# Side-chain swaps in a minibinder for a Desmospora sulfurtransferase

A histidine in a surface loop marked the site studied here, on a rhodanese-related sulfurtransferase from Desmospora. Beside it lay an arginine and a nonpolar patch, with charged helical residues farther out. The binder was a 94-residue miniprotein. All structures and binding outcomes were predicted in silico from a modelled interface, and none was measured.

Target sequence, possibly one domain of the protein: MSQIREITAAMFADKIKKKELQHALLLDVREPREWKVYHVPGSVLIPLNSLSQRWPELEVGRELFVFCAHGVRSVYAVQWLAELKQWDLVHVNGGLAEVALHLEEKDLPPGADGSR

Starting binder: VPRFSSREERIEELISYGADAYGFGQGVPFSRSGNRRLLRIYEEGLRRFPEAFERFRERYAEDPMNPYEPFRAALEEDPAERERFLRFLEEILR

Predicted starting complex, target first:
């Protein structure tokens, strides 16, 4: 079972601003309608209810940051992932709502229409 | 908090808060989320909108891993209540 590390919203926001996440997988477990409003550039959208089917899209071995809107759905996600395989897991506390408090609007642009 | 360029975008953010507070929060202690606004929304929302909460609770039991769509569906059943609930969320999140 994987260890689940945590990162504060402020620290995750800092990594976004400094573009220090290129090595990592950024897993967003929100819904497509939420993604269309804003998203973390370079992240992968897998809604929580699809994670059991779509987790093979995630490459094992890379640092895996897991987040949602408010830090609730992502708790389910990291617990499920941790029991599944050995991941390098990092839970983003507070979700993107808290992360956004440390960012400008341009740092979290709208996502695709959900088809891409 | 990102500034939304349209009313529709702002509504989606508000619905996201509602779904997390009313649905996902029932299965996860709010203290683990790191987001204290969810507890406030849950407590006040239950008091002010008990019928919407009951409709959502019933649908949440059907699919606890996807409360977002059941929450939207519950709000659509009463458009006037939906508008009052969205204003409530705007007030709390201000």
């Amino acid at each position: 079972m994987s260890q689940i590390r945590e990162i504060t919203a402020a620290m995750f926001a800092d990594k976004i601003k400094k573009k220090e996440l290129q090595h990592a997988l950024l897993l967003d477990v929100r819904e497509p309608r939420e993604w269309k409003v804003y998203h973390v550039p370079g992240s992968v959208l897998i809604p929580l209810n699809s994670l059991s089917q779509r987790w093979p899209e995630l490459e094992v071995g890379r640092e895996l940051f897991v987040f949602c809107a408010h830090g609730v759905r992502s708790v389910y996600a990291v617990q499920w992932l941790a029991e599944l395989k050995q991941w390098d897991l990092v839970h983003v506390n507070g979700g993107l709502a808290e992360v956004a408090l440390h960012l400008e609007e341009k740092d979290l642009p709208p996502g695709a229409d959900g088809s891409r | 908090v990102p500034r939304f360029s349209s009313r529709e975008e702002r509504i989606e953010e508000l619905i996201s808060y509602g779904a997390d507070a009313y649905g996902f929060g029932q299965g996860v202690p709010f203290s683990r989320s790191g987001n204290r606004r969810l507890l406030r929304i849950y407590e006040e929302g239950l008091r002010r909108f008990p019928e919407a909460f009951e409709r959502f609770r019933e649908r949440y039991a059907e699919d606890p891993m996807n409360p977002y769509e059941p929450f939207r569906a519950a709000l659509e059943e009463d458009p006037a209540e939906r508008e009052r609930f969205l204003r409530f969320l705007e007030e709390i999140l201000r």

Each candidate was built from and compared with the reference, the best design up to that point. Swaps always refer to the binder.

## F24L and Y68W

F24, in helix 1, lay against target L48, V72 and R73, and Y68, in helix 4, against target E31, R33 and E34. Predicted binding was essentially unchanged, so the starting design remained the reference. L24 only grazed target V72, while W68 met target E31, E34 and R73. The ring at 24 appeared dispensable, unless the tryptophan offset its loss.

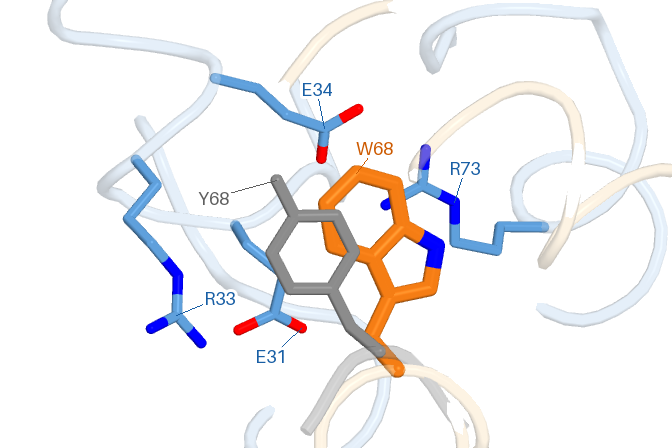
Y68W beside target E31, R33, E34 and R73, with the old side chain gray, the new one orange and target residues blue. In every panel, a dashed line is a polar contact in that particular model; the text goes by what most predictions agree on, which may be fewer bonds.

## D20L and G27I

D20, in helix 1, hydrogen-bonded to target H70 and formed a salt bridge with target R73. The backbone of loop residue G27 hydrogen-bonded to target Y76. The predicted effect was strongly negative, and the candidate could not be placed reliably on the target. Leucine can make neither of the aspartate's polar interactions, though isoleucine may also have strained the loop.

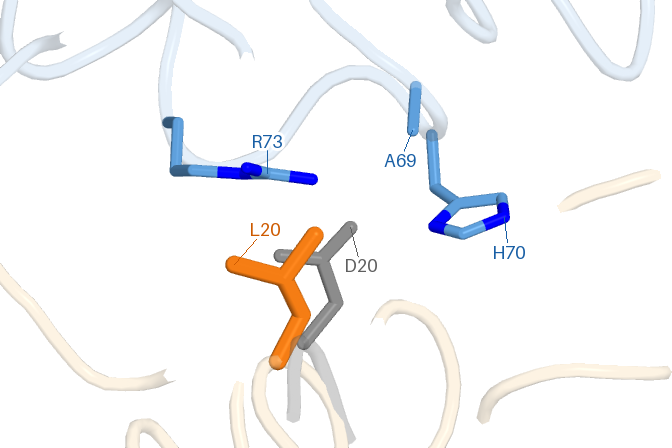
D20L laid onto the earlier design's pose, with target A69, H70 and R73.

## D20M and M65F

D20, the partner of target H70 and R73, became methionine, and loop residue M65, which touched target L48, became phenylalanine. Predicted binding was far weaker, with no dependable pose. Loss of the carboxylate was the feature shared with the previous candidate, although M65F may have contributed.

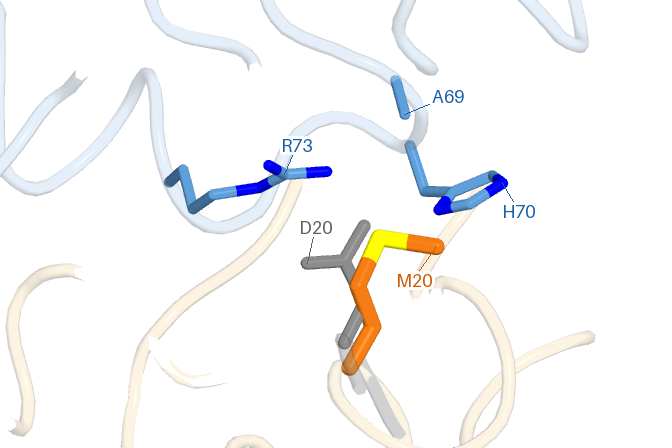
D20M overlaid on the earlier design's pose, near target A69, H70 and R73.

## F30L, G34M and Y68V

Loop residue F30 had no lasting target contact, G34 in helix 2 skirted target G94 and E98, and Y68 rested on target E31, R33 and E34. The predicted effect was positive, and this candidate became the reference. L30 reached target V75, M34 brushed target G94, and V68 touched target E31 and R73. Binder M65 gained a backbone hydrogen bond with target N49 and binder P67 met target R73, while binder S33 lost its bond to target G94. A smaller residue at 68 may have let that region settle closer, but no swap was tested alone.

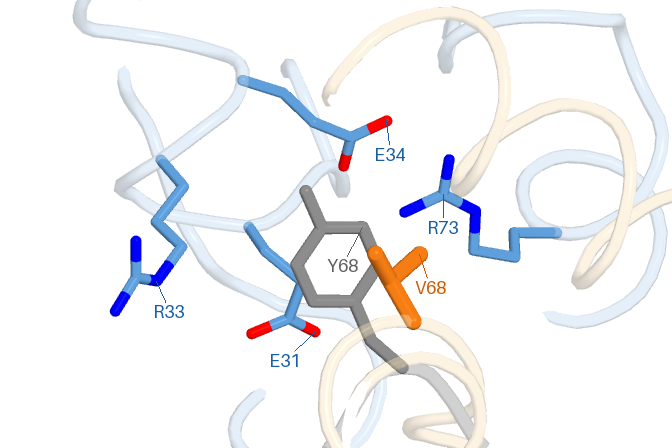
Y68V among target E31, R33, E34 and R73.

## V1M and A52V

Neither V1, at the N-terminus, nor A52, in helix 3, held a consistent target contact in the reference. Predicted binding became stronger, and both swaps were carried forward. M1 reached target L101, V52 stayed off the interface, and binder P64 and M65 gained contact with target Y76. The longer methionine may have added nonpolar contact, though an indirect effect of V52 was also possible.

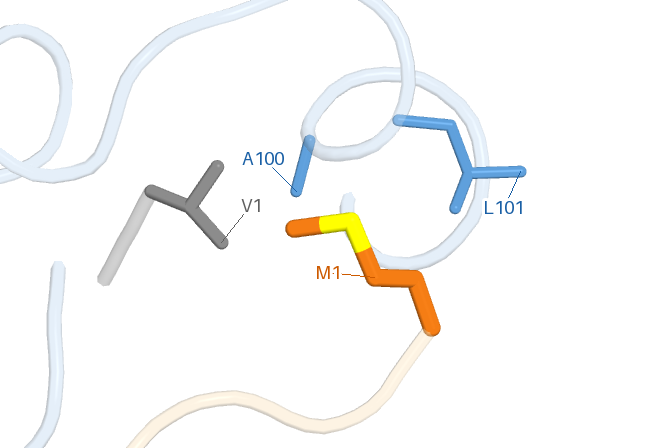
V1M with target A100 and L101, the old binder laid onto the new pose.

## E9A, G23L and L30T

In helix 1, E9 leaned on target V37 and G23 scarcely reached target V72. L30 touched target V75 and H91. Together the swaps had a positive predicted effect and gave a new reference. A9 kept the contact with target V37, and L23 settled against target V72. T30 hydrogen-bonded to the backbone of target H70 and G94 and touched target G71 and V72, while binder S31 gained a hydrogen bond to target E98. Nonpolar groups against valines and a hydroxyl against exposed backbone were all plausible gains, but their shares could not be separated.

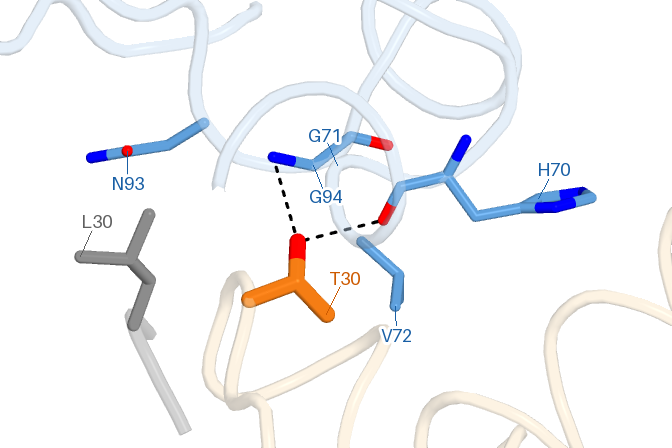
L30T with target H70, G71, V72, N93 and G94, the old binder laid onto the new pose.

## R3K, S6T and Y60L

R3, in the N-terminal loop, grazed target E105, while nearby S6 and helix 3 residue Y60 had no regular target partner. The predicted effect was neutral, and the reference stood. K3 stayed marginal and T6 and L60 engaged nothing, which probably explained the indifference.

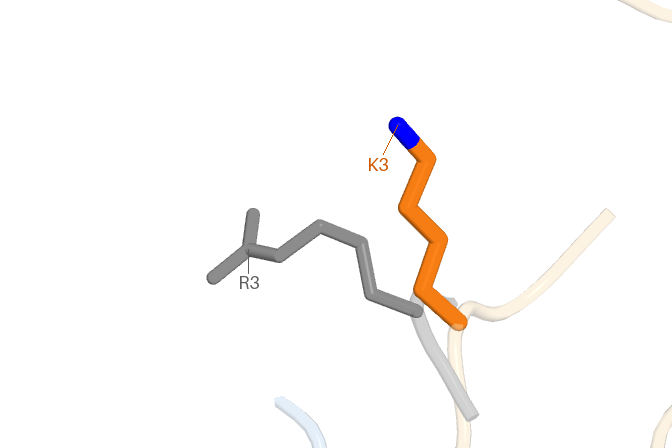
R3K, with no target residue close enough to draw.

## S5K and S33R

Loop residue S5 lightly touched target E105, as S33 in helix 2 did target E98. Predicted binding stayed about level, and neither swap was kept. K5 met target V37, and binder R33 met target E98 and L101, but binder M34 lost its contact and backbone hydrogen bond with target E98. One interaction may simply have replaced another.

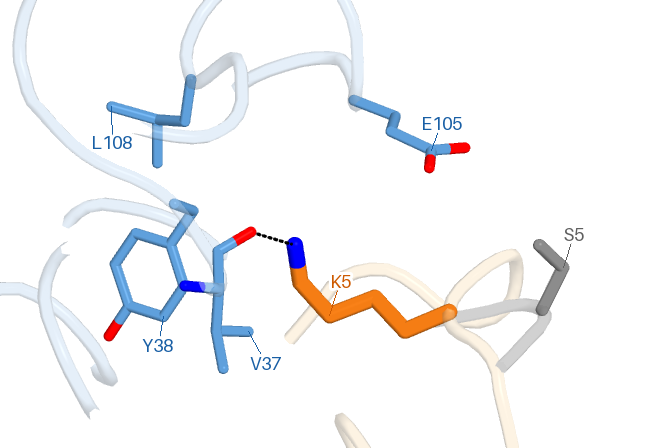
S5K with target V37, Y38, E105 and L108.

## R59Y, A80E and F88A

R59 in helix 3, and A80 and F88 in helix 5, made no sustained contact with the target. This candidate had weaker predicted binding. The new residues also stayed clear of the target, yet binder V68 and E69 lost backbone hydrogen bonds to target E31. The cause was presumably indirect, perhaps looser support within the binder after removal of the phenylalanine.

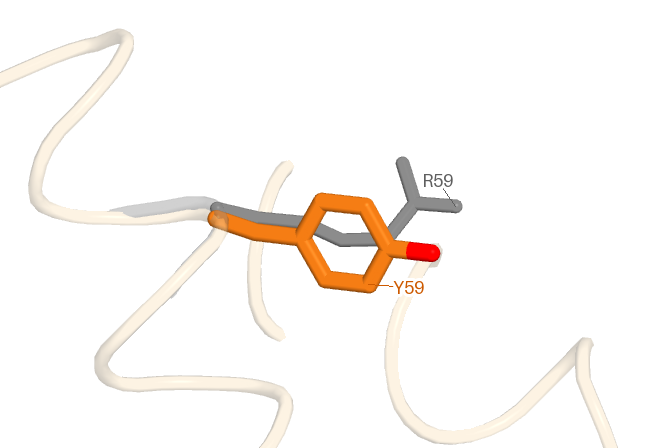
R59Y, with no target residue within drawing range.

## R3K and Y60L

R3, at the fringe of target E105, and Y60, off the interface, were swapped without S6T. No appreciable change in predicted binding followed. K3 still only brushed target E105 and L60 found no partner, so the threonine in the earlier candidate had apparently mattered little.

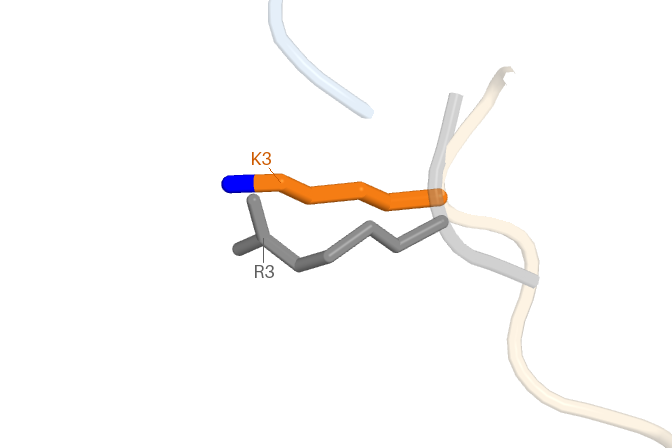
R3K, with no target residue near enough to show.

## Y17W and R72M

Y17, in helix 1, rested against target H70. Binder R72, in helix 4, touched target R33 despite their like charges. The predicted effect was negative. W17 added a hydrogen bond to target H70, and M72 kept the contact without the repulsion, but binder A9 left target V37 and binder M34 lost its bond to target E98. Those losses may have outweighed the apparent local gains.

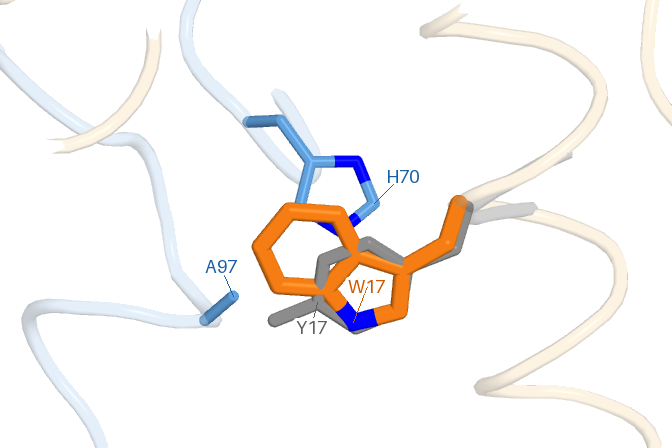
Y17W beside target H70 and A97.

## R3K, S5K and S33R

Binder R3 and S5 both skimmed target E105, and binder S33 skimmed target E98. Predicted binding was much the same as for the reference. K3 remained peripheral, K5 touched target E105, and binder R33 met target E98 and L101 as binder M34 lost contact with target E98. Added positive charge seemed to offer little along this acidic edge.

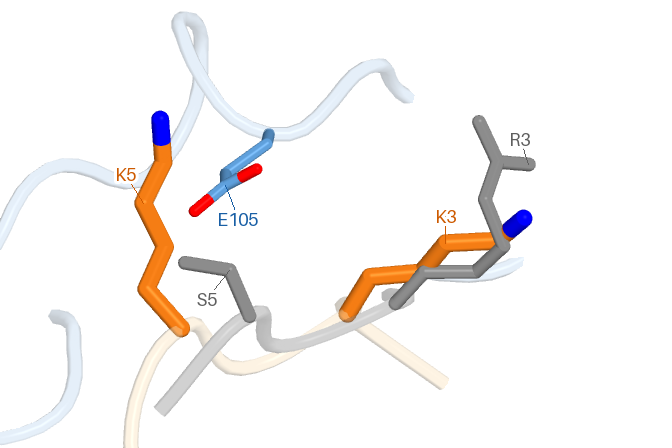
R3K and S5K with target E105.

## R3T, S33E and L38I

Binder R3 grazed target E105 and binder S33 grazed target E98, while L38 in helix 2 lightly touched target H70 and V72. The swaps left predicted binding weaker. T3 and E33 stayed marginal and I38 lay against target H70, but binder T30 and M34 lost their hydrogen bonds to target G94 and E98, respectively. A new acid near target E98 may have unsettled this segment.

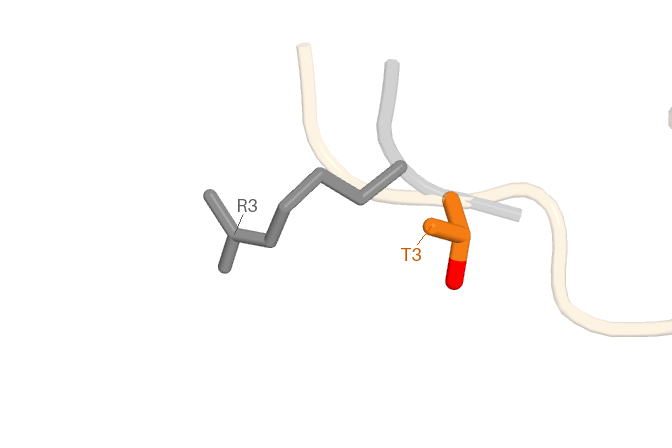
R3T, with no target residue close enough to appear.

## A9E, L23F and R72L

Binder A9 touched target V37, L23 touched target V72, and binder R72 lay against target R33. Their replacement had a negative predicted effect. E9 kept its contact, F23 spread across target V72, R73 and Y76, and L72 nearly lost target R33. The contacts gave no clear explanation, although this was the second weaker prediction involving removal of the binder's R72.

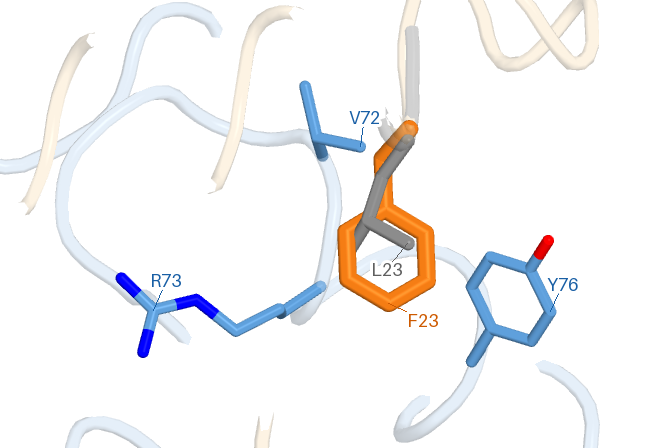
L23F against target V72, R73 and Y76.

## S5D, S16N and D20Y

S5 brushed target E105, S16 in helix 1 touched target E34, and D20 bonded to target H70 and R73. Predicted binding became much weaker, and no reliable arrangement emerged. Tyrosine can form hydrogen bonds but is bulky and uncharged, so it probably could not stand in for the aspartate. The other two swaps may have added to the loss.

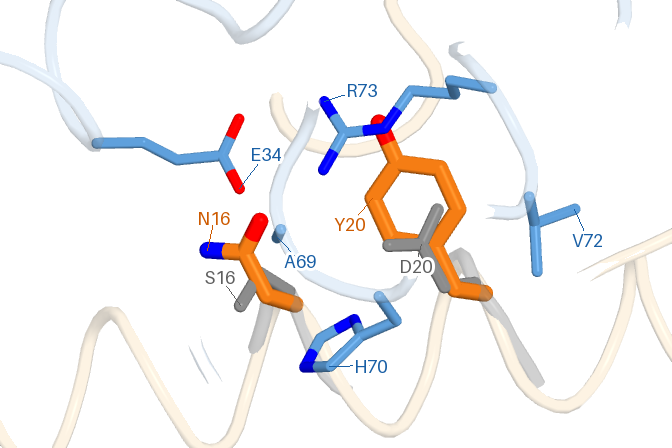
D20Y and S16N laid onto the earlier design's pose, with target E34, A69, H70, V72 and R73.

## A9E, S16F and V68L

A9 contacted target V37 and S16 contacted target E34. V68 touched target E31 and E34, with a backbone hydrogen bond to the former. The predicted effect was large and negative. E9 still met target V37, F16 met target E31 and E34, and L68 met target E31 and R73 without that bond. Binder D63 and M65 lost interactions with target N49. Because tryptophan had been tolerated at 68 in an earlier setting, size there was an unlikely sole cause; a phenyl ring crowded against two glutamates was a plausible one.

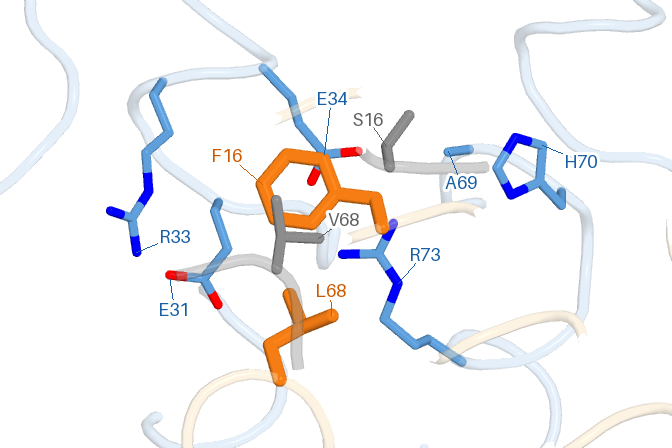
S16F and V68L among target E31, R33, E34, A69, H70 and R73.

## S5K and F24V

In the reference, S5 only just reached target E105, and F24 only just reached target V72. The predicted effect was negligible, and the reference was retained. K5 had no stable partner, while V24 lay against target V72. Binder L23 gained target Y76, but binder T30 lost its bond to target G94, so gains and losses may have balanced.

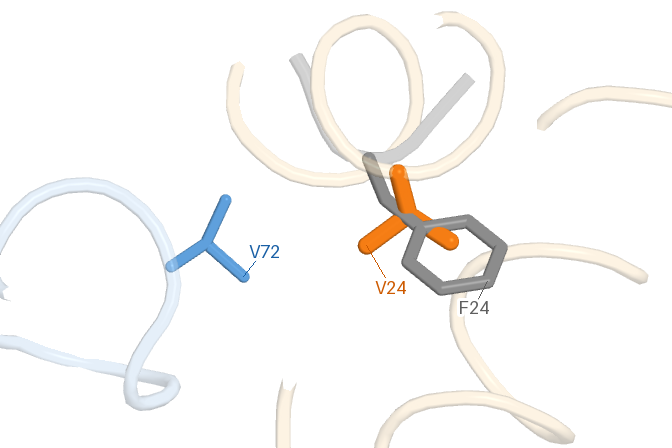
F24V next to target V72.

## L23R and M34L

L23 covered target V72. M34 touched target H70 and E98 and made a backbone hydrogen bond to the latter. Far weaker binding was predicted. R23 met target Y76 instead, L34 lost steady contact, and binder V28 and T30 gave up contacts with target V75, G71 and V72. A charged residue probably suited the nonpolar patch poorly, and branched leucine may have lacked methionine's reach.

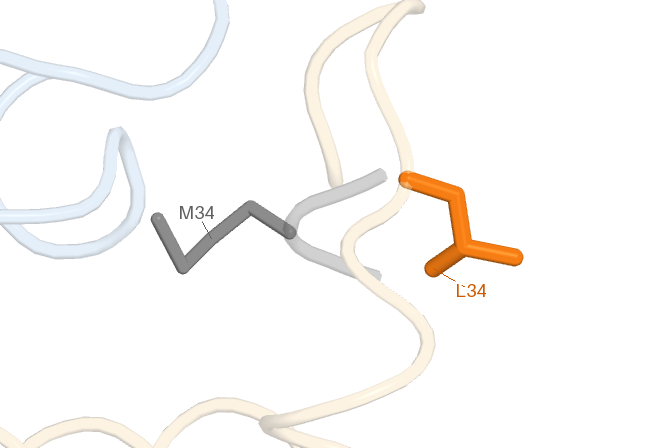
M34L with the old binder laid onto the new pose and no target residue close enough to draw.

## D20V and F24D

D20 engaged target H70 and R73, while F24, one helical turn along, grazed target V72. The predicted effect was sharply negative, leaving the binder's placement uncertain. An aspartate at 24 evidently did not make up for the one removed at 20, and it may itself have been unfavorable beside the valine.

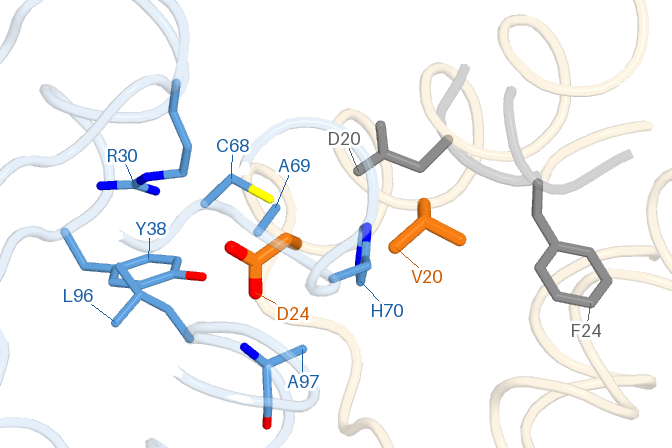
D20V and F24D laid onto the earlier design's pose, with target R30, Y38, C68, A69, H70, L96 and A97.

## The resulting design

The best design was the reference established by E9A, G23L and L30T. Relative to the start it carried V1M, E9A, G23L, F30T, G34M, A52V and Y68V. Its predicted binding was far stronger, and its interface was modelled with confidence.

Final binder: MPRFSSREARIEELISYGADAYLFGQGVPTSRSMNRRLLRIYEEGLRRFPEVFERFRERYAEDPMNPVEPFRAALEEDPAERERFLRFLEEILR

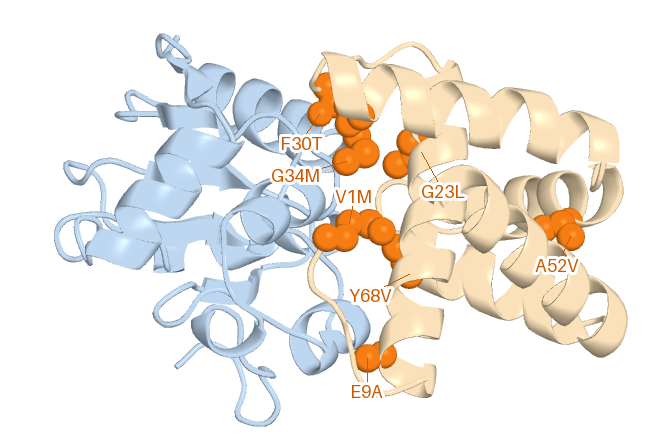
The whole final complex, with the target pale blue, the binder pale orange and side chains that differ from the start as orange spheres.

## What the predictions favored

Above all, the predictions favored aspartate at binder position 20, paired with target H70 and R73. Every candidate lacking it lost a reliable pose, though each also carried other swaps. Around it, the favored design placed Y17 and M34 against target H70, nonpolar L23 and V28 on the patch formed by target V72, V75 and Y76, and the small polar T30 against the target's loop backbone.

On the flanks, binder F4 and A9 covered target V37, a small serine at 16 faced target E34, and binder D63, M65 and N66 gathered at target N49. Binder V68 met target E31, and binder E69 formed a salt bridge with target R33. Binder positions 3, 5, 6 and 60 tolerated the swaps seen in neutral candidates, as did 24 with smaller nonpolar residues.

With the caution that swaps came in groups, the predictions argued against removing the acid at binder position 20, or placing a charge at 23, a bulky ring at 16 or an acid at 33. They also gave no support for replacing binder M34 or R72, even though the latter sat near a like charge, or for assuming that residues away from the interface were free to change.